# A nanobody against a Campylobacter molybdenum transporter protein

The starting design was a nanobody (VHH) of 113 residues, aimed at the ATP-binding protein of a molybdenum ABC transporter from an unclassified Campylobacter, possibly just one domain of it.

Starting nanobody: QVQLQESGGGLVQPGGSLRLSCAASGTFVKYHVLGWYRQAPGKERELVASIDSDDETNYAESVEGRFTISRDNVKNTLYLQMNSLKPEDTAMYYCRDFDKKSWGQGTQVTVSS

Target: MNVLAGKILSFHHKDEIFLVKVELERGEIFNVLMLDFPSLHAKLNSNIELLFKEDELILSSKEVLLGVENKLSLEIQSFTKGAILSQVFFKDNLSALLSNEAFELLNLAPSQKIFGYIKPSDIMLKV

Modelled complex:
Amino acid sequence: MNVLAGKILSFHHKDEIFLVKVELERGEIFNVLMLDFPSLHAKLNSNIELLFKEDELILSSKEVLLGVENKLSLEIQSFTKGAILSQVFFKDNLSALLSNEAFELLNLAPSQKIFGYIKPSDIMLKV
Amino acid sequence: QVQLQESGGGLVQPGGSLRLSCAASGTFVKYHVLGWYRQAPGKERELVASIDSDDETNYAESVEGRFTISRDNVKNTLYLQMNSLKPEDTAMYYCRDFDKKSWGQGTQVTVSS
């Protein structure tokens, strides 16, 4: 589970669906789509954690335009290769989980800078 | 070079009103996430109002119902209308563009009887 810390910048909703904007401590502004934001009792300036799975972090060796607005600039520290899956470890205790085939396609190296993308709906908020 | 310039601060009696302006140059603030912060002496800078790319606004509890943030995309300017001012609203007020990570120089608001 990846964890990023941030503060609530804004939120608004239509019906039960909330769009929450969070400024990460890292400096990025992330969008989060969620159904049950009021149950968190969070407000403007609330400290909050963003949680997402390692296999929800989509990696690209190049900066690309996607239909996903949440982007991280990442620096590779290490990686491990298992029987089916490979794990890539980044600075700030972040990691991504890929199939071995996908991992080989990226041709990654330690200290390499790459990009990670996360869908707003794949993020959970925790107070 | 992005520049943000606040204006409209001053001395006002409790219960009064002021309108702060933040003129931007070197960027267009349309669709940016923008905010007003304030810093009272000896306190940390706090976000009091924000406006997002969809023009949705949010306010800190201490100012809700009294302050209104707005944006004029033609003039490339952010505003803060402050009504029913209280002595605790005395602070240096800063505008911020979150997309450009830029700050203005600030404008002083002093609420004193």

Residues are numbered sequentially along each chain, without an antibody scheme. All structures were modelled, and every verdict on binding is a prediction drawn from them, not a measurement.

The binder's CDR2 lay along a target strand: S50 and N58 hydrogen-bonded to the backbone of target L9 and F11, while D52 and E56 met target H12. Binder V33 rested against target K21. In CDR3, R96 formed a salt bridge with target E23, and F98 lay over target L9, E23 and I29. In the framework, L47 met target L44 and N45, and E61 paired with target K43.

## 1. Y59Q

Versus the starting design, Y59Q was predicted to bind better. This CDR2 position only grazed target L44, whether as an aromatic ring or a flexible amide, so the contacts did not explain the gain. The mutation was carried forward.

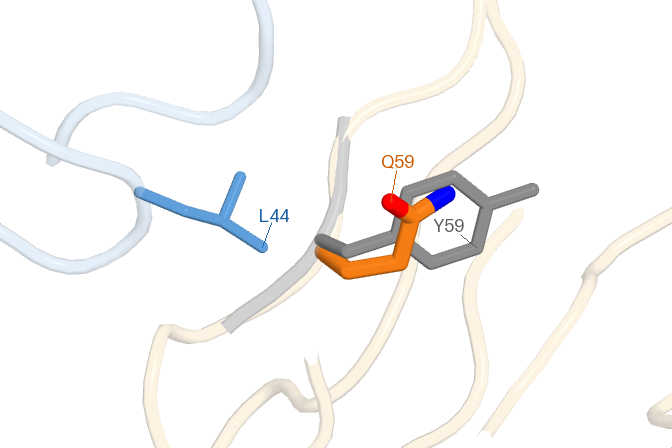
Y59Q beside target L44, with the old side chain gray, the new one orange and the target blue. Here and below, any dashes link polar atoms that lie close in one sampled model; a bond that most other predictions lack is treated as absent in the text.

## 2. V33N and F98S

V33N with F98S left the nanobody an equally good binder by prediction. In CDR1, position 33 moved from target K21 to I29. In CDR3, serine gave up phenylalanine's packing against target L9 and I29 but hydrogen-bonded to E23. Binder D52 also switched its hydrogen bond from target H12 to S10, and binder K101 reached target G27. The new contacts may have offset the lost ones. Neither mutation was kept.

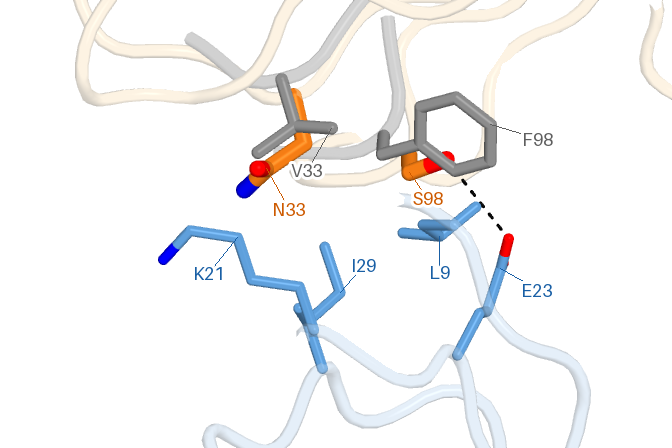
F98S and V33N with target L9, K21, E23 and I29.

## 3. D52M, S53F and E56I

Binding was modelled for D52M, S53F and E56I together, which hurt it badly. The mutant could not be placed reliably on the target. Three polar CDR2 residues had become hydrophobic, including both acids facing target H12. That patch may need polar partners, though no single mutation could be blamed.

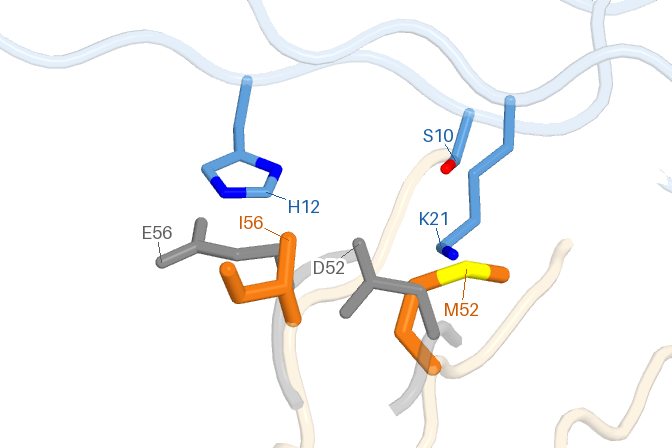
D52M and E56I with target S10, H12 and K21.

## 4. S50R, D52E and N58D

Relative to the best design so far, S50R, D52E and N58D together were predicted to bind far worse. No trustworthy pose emerged. Binder S50 and N58 had bonded to the backbone of target L9 and F11. Arginine may have been too large there, and aspartate lacks asparagine's hydrogen-bond donor, but neither effect was separated from lengthening the acid at 52.

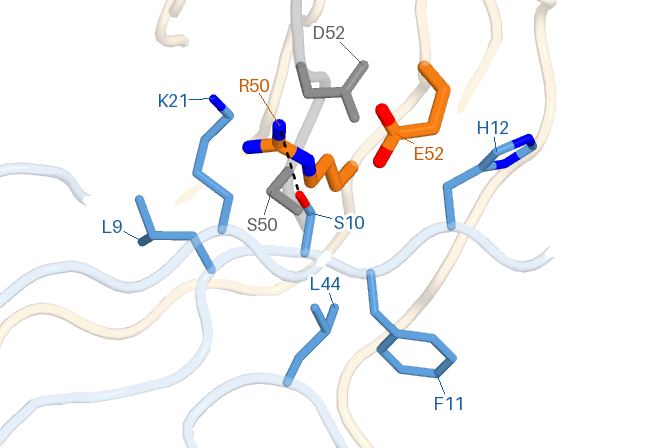
S50R and D52E with target L9 through H12, K21 and L44.

## 5. D52H

Predicted binding after D52H was about the same. Aspartate had hydrogen-bonded to target H12 and touched K21, whereas histidine lay against target S10, F11 and H12 and bonded to the F11 backbone. Binder D99 gained a salt bridge with target K21, while binder N58 and F98 lost touch with target S10 and I29, respectively. The exchange appeared even, and it was not adopted.

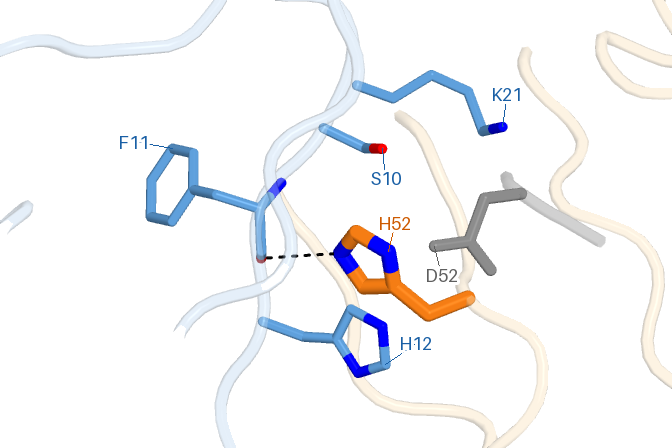
D52H with target S10, F11, H12 and K21.

## 6. D99N

Versus the best design so far, D99N was expected to bind about equally well. The CDR3 aspartate had no lasting contact, and asparagine merely brushed target I29, so the charge seemed to matter little here. The design stayed unchanged.

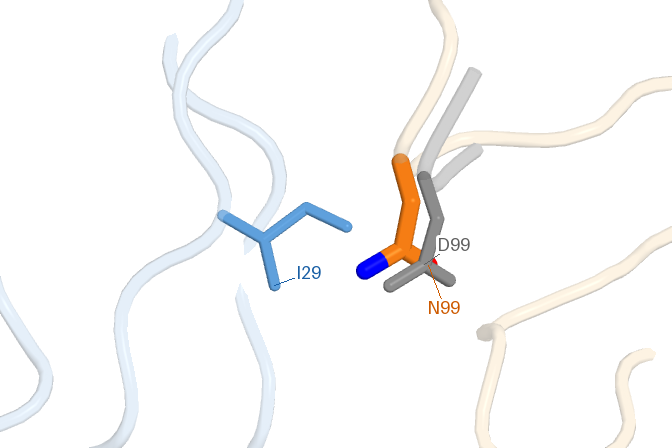
D99N near target I29.

## 7. E56N, N58F and Q59Y

E56N, N58F and Q59Y left the nanobody a much weaker predicted binder. Its placement became uncertain. The mutations removed an acid beside target H12, replaced the amide bonded to the target F11 backbone with a ring unable to make that bond, and undid Y59Q. Each could have contributed.

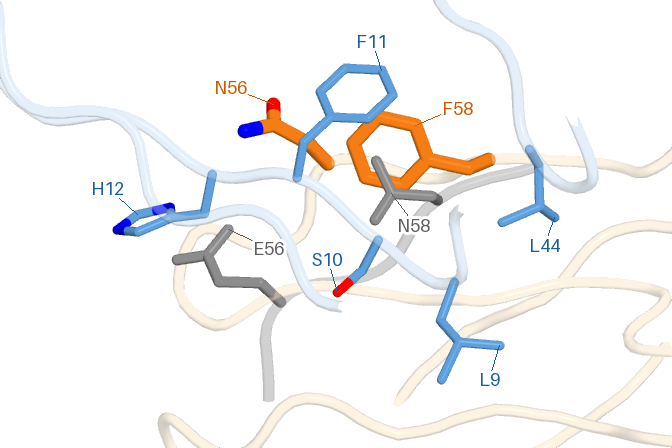
N58F and E56N with target L9 through H12 and L44.

## 8. D52Y, S53G and F98D

Binding was computed for D52Y, S53G and F98D, which together weakened it greatly. No dependable complex was found. Tyrosine added bulk where the binder met target H12, and glycine may have loosened CDR2. Aspartate at 98 replaced a ring covering target L9 and I29 with a charge that target E23 could plausibly repel.

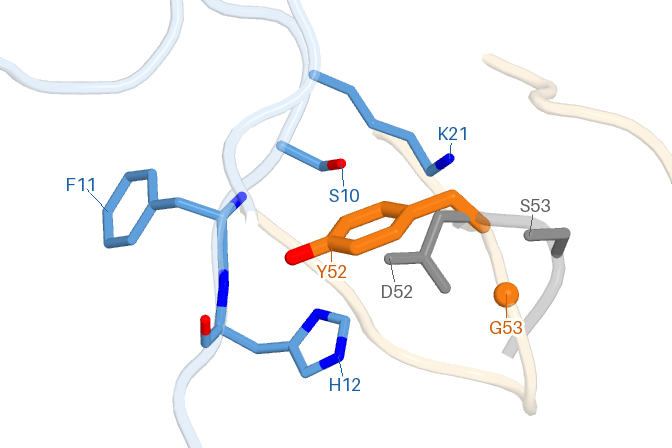
D52Y and S53G with target S10, F11, H12 and K21, the mutant laid onto the earlier design's pose.

## 9. S53M

Relative to the best design so far, S53M was predicted to bind worse. Serine had skimmed target K21, while the longer, hydrophobic methionine found no stable partner. Binder N58 lost contact with target S10, although binder D52 settled against target H12 and binder D99 paired with target K21. These mixed shifts did not clearly explain the loss, and serine stayed.

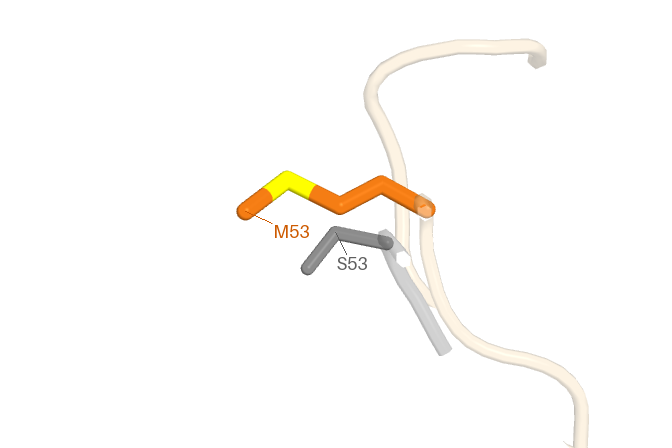
S53M, with the old binder laid onto the new pose and no target residue close enough to draw.

## 10. H32D, D52H and D99N

Predicted binding after H32D, D52H and D99N was stronger. Position 32 in CDR1 stayed clear of the target, H52 lay against target H12, and N99 grazed target K21. Binder E56 gained hydrogen bonds to both the backbone and side chain of target H13. Binder F98 shifted from target I29 to K21, and binder N58 left target S10.

D52H and D99N had each been neutral alone, so the predicted gain presumably needed H32D or a combination, perhaps by seating CDR2 better against H13. All three were carried forward.

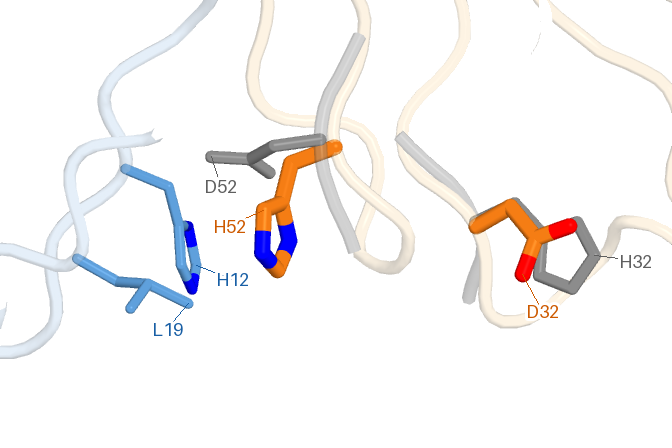
D52H and H32D with target H12 and L19, the old binder laid onto the new pose.

## 11. V33T and K101Q

Versus the best design so far, V33T with K101Q was predicted to bind better. Position 33 still met target K21, and position 101 in CDR3 still met target I29, so the contacts offered no explanation. Threonine keeps valine's shape while adding polarity near a lysine, and glutamine removes a charge beside a hydrophobic residue. Either might have helped, and both were kept.

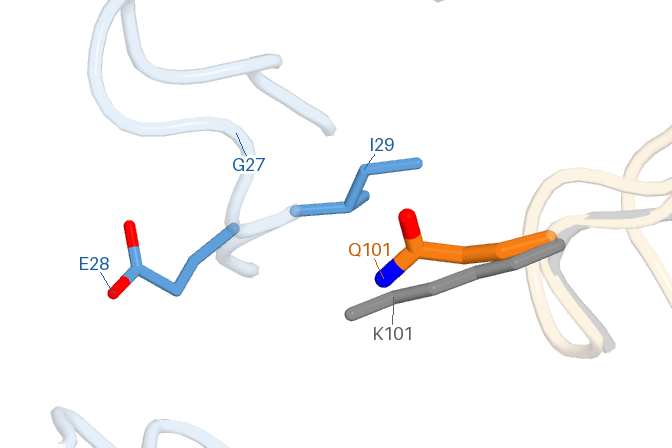
K101Q with target G27, E28 and I29.

## 12. H52D, D54E and Q59Y

H52D, D54E and Q59Y left the nanobody a weaker binder in the model. In the best design so far, D54 in CDR2 touched and hydrogen-bonded to target H12, but glutamate lost that hold. Although the restored D52 bonded to H12, binder E56 lost its bond to the target H13 backbone. Y59 again only grazed target L44. A poorer fit at the target histidines was a plausible cause, and the mutant was set aside.

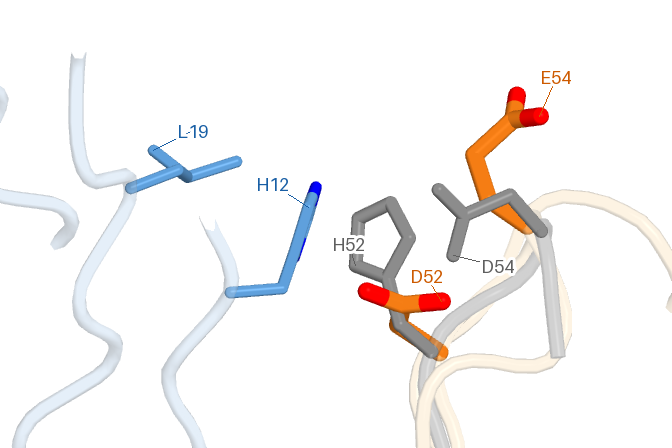
H52D and D54E with target H12 and L19.

## 13. T33N

Binding was modelled for T33N, which reduced it sharply. Both side chains rested against target K21, so the contacts did not account for the drop. Asparagine had been tolerated alongside F98S in mutant 2, suggesting that the preference for threonine depended on its surroundings.

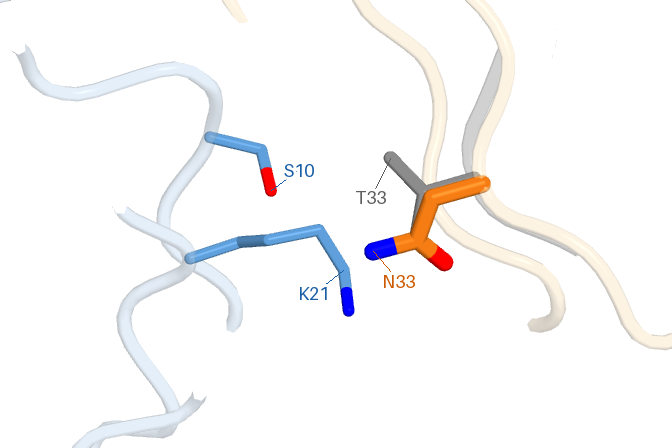
T33N with target S10 and K21.

## 14. D54E and R96K

Relative to the best design so far, D54E with R96K was expected to bind far worse. Glutamate still touched target H12 but lost the hydrogen bond, while lysine kept the salt bridge with target E23. Both mutations preserved charge, so geometry likely mattered: glutamate is longer than aspartate, and lysine lacks arginine's flat, multi-donor tip. Their effects were not separated.

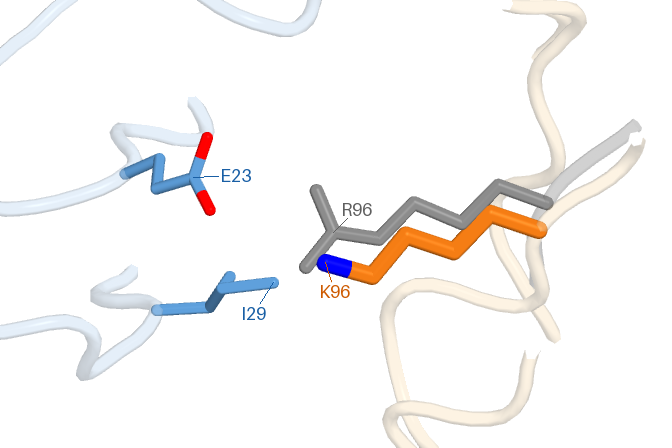
R96K with target E23 and I29.

## 15. F28D

Predicted binding after F28D was essentially unchanged. Neither residue at this CDR1 position engaged the target, which probably explained why so drastic a swap was tolerated. It was not retained.

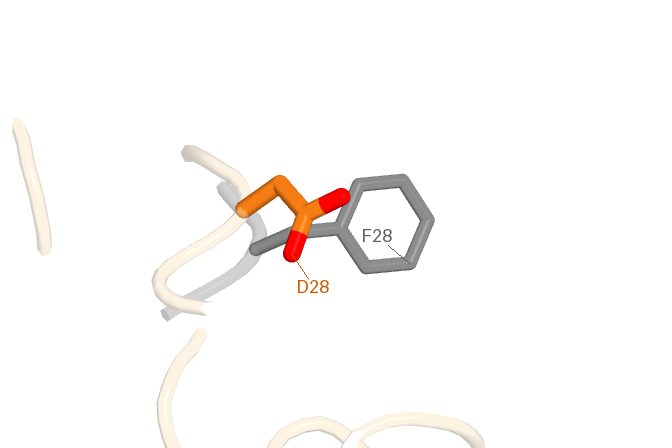
F28D, with no target residue close enough to draw.

## 16. D55G

Versus the best design so far, D55G was computed to bind about equally well. Unlike its CDR2 neighbors D54 and E56, position 55 held no contact before or after, so its side chain appeared dispensable. The design kept aspartate.

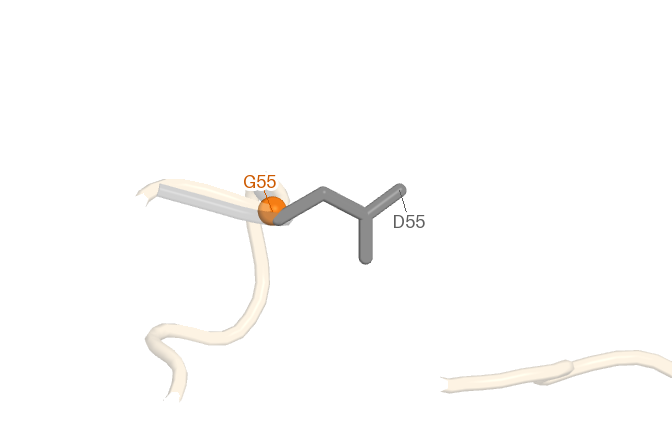
D55G, with no target residue near enough to show.

## 17. H52Q and N58I

H52Q with N58I left the nanobody a far weaker predicted binder. Glutamine stayed against target H12 and added a hydrogen bond to S10. Isoleucine still touched target F11 and L44 but could not bond to the F11 backbone, and binder E56 lost its bond to the target H13 backbone. Those backbone bonds may have mattered more than the new one.

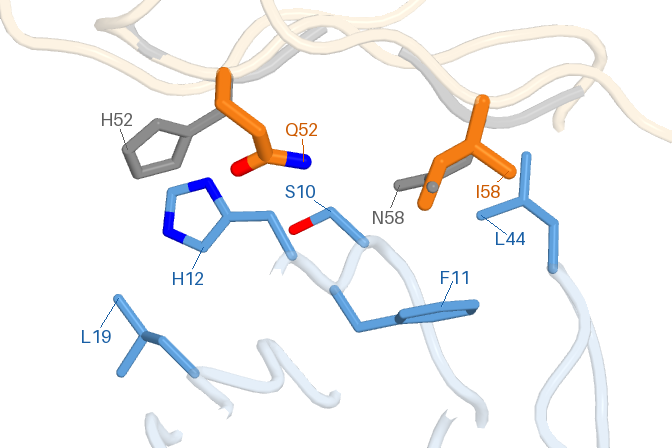
N58I and H52Q with target S10, F11, H12, L19 and L44.

## 18. N99Y

Binding was computed for N99Y, which hurt it severely. Asparagine had only brushed target K21, and tyrosine made no lasting contact, too small a difference to explain the loss. Since aspartate and asparagine had both been tolerated, the large ring may have disturbed CDR3.

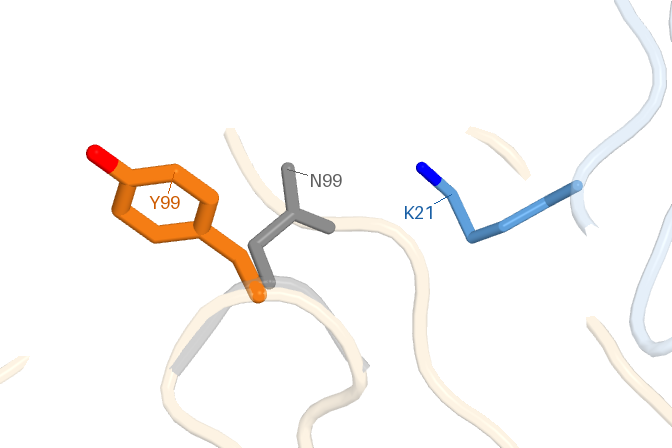
N99Y near target K21.

## What this target wants from a binder

The best design overall was mutant 11, carrying H32D, V33T, D52H, Y59Q, D99N and K101Q. It was predicted to bind far better than the starting design, with a confidently modelled interface.

Final nanobody: QVQLQESGGGLVQPGGSLRLSCAASGTFVKYDTLGWYRQAPGKERELVASIHSDDETNQAESVEGRFTISRDNVKNTLYLQMNSLKPEDTAMYYCRDFNKQSWGQGTQVTVSS

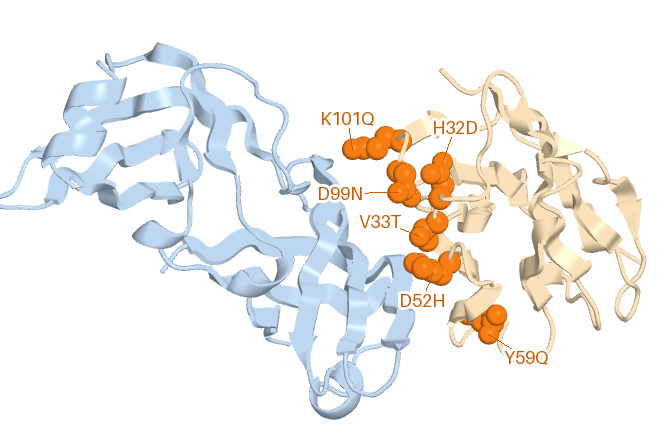
The final complex, with the target pale blue, the binder pale orange and side chains that differ from the start as orange spheres.

The predictions favored a polar CDR2 fitted to the target strand from L9 to H13. Binder S50 and N58 supplied compact side chains that bonded to its backbone. The binder's H52 ring and short D54 acid met target H12, while its longer E56 acid reached target H13.

Around that core, the favored design placed binder T33 against target K21, R96 opposite target E23, aromatic F98 over target L9 and K21, and neutral Q101 beside target I29. Framework L47 and E61 provided hydrophobic and ionic contacts near the target's K43–L44 loop, though neither was varied. Glutamine was preferred to tyrosine at binder position 59, while positions 28 and 55 tolerated the changes tried.

The predictions argued most directly against S53M, T33N in the final background, and N99Y. Every mutant that replaced N58, lengthened D54 or put a bulky hydrophobic residue at 52 was also predicted to fare worse, as were those with S50R or R96K, but always alongside other mutations. Even swaps that preserve charge or contacts deserve caution at this interface.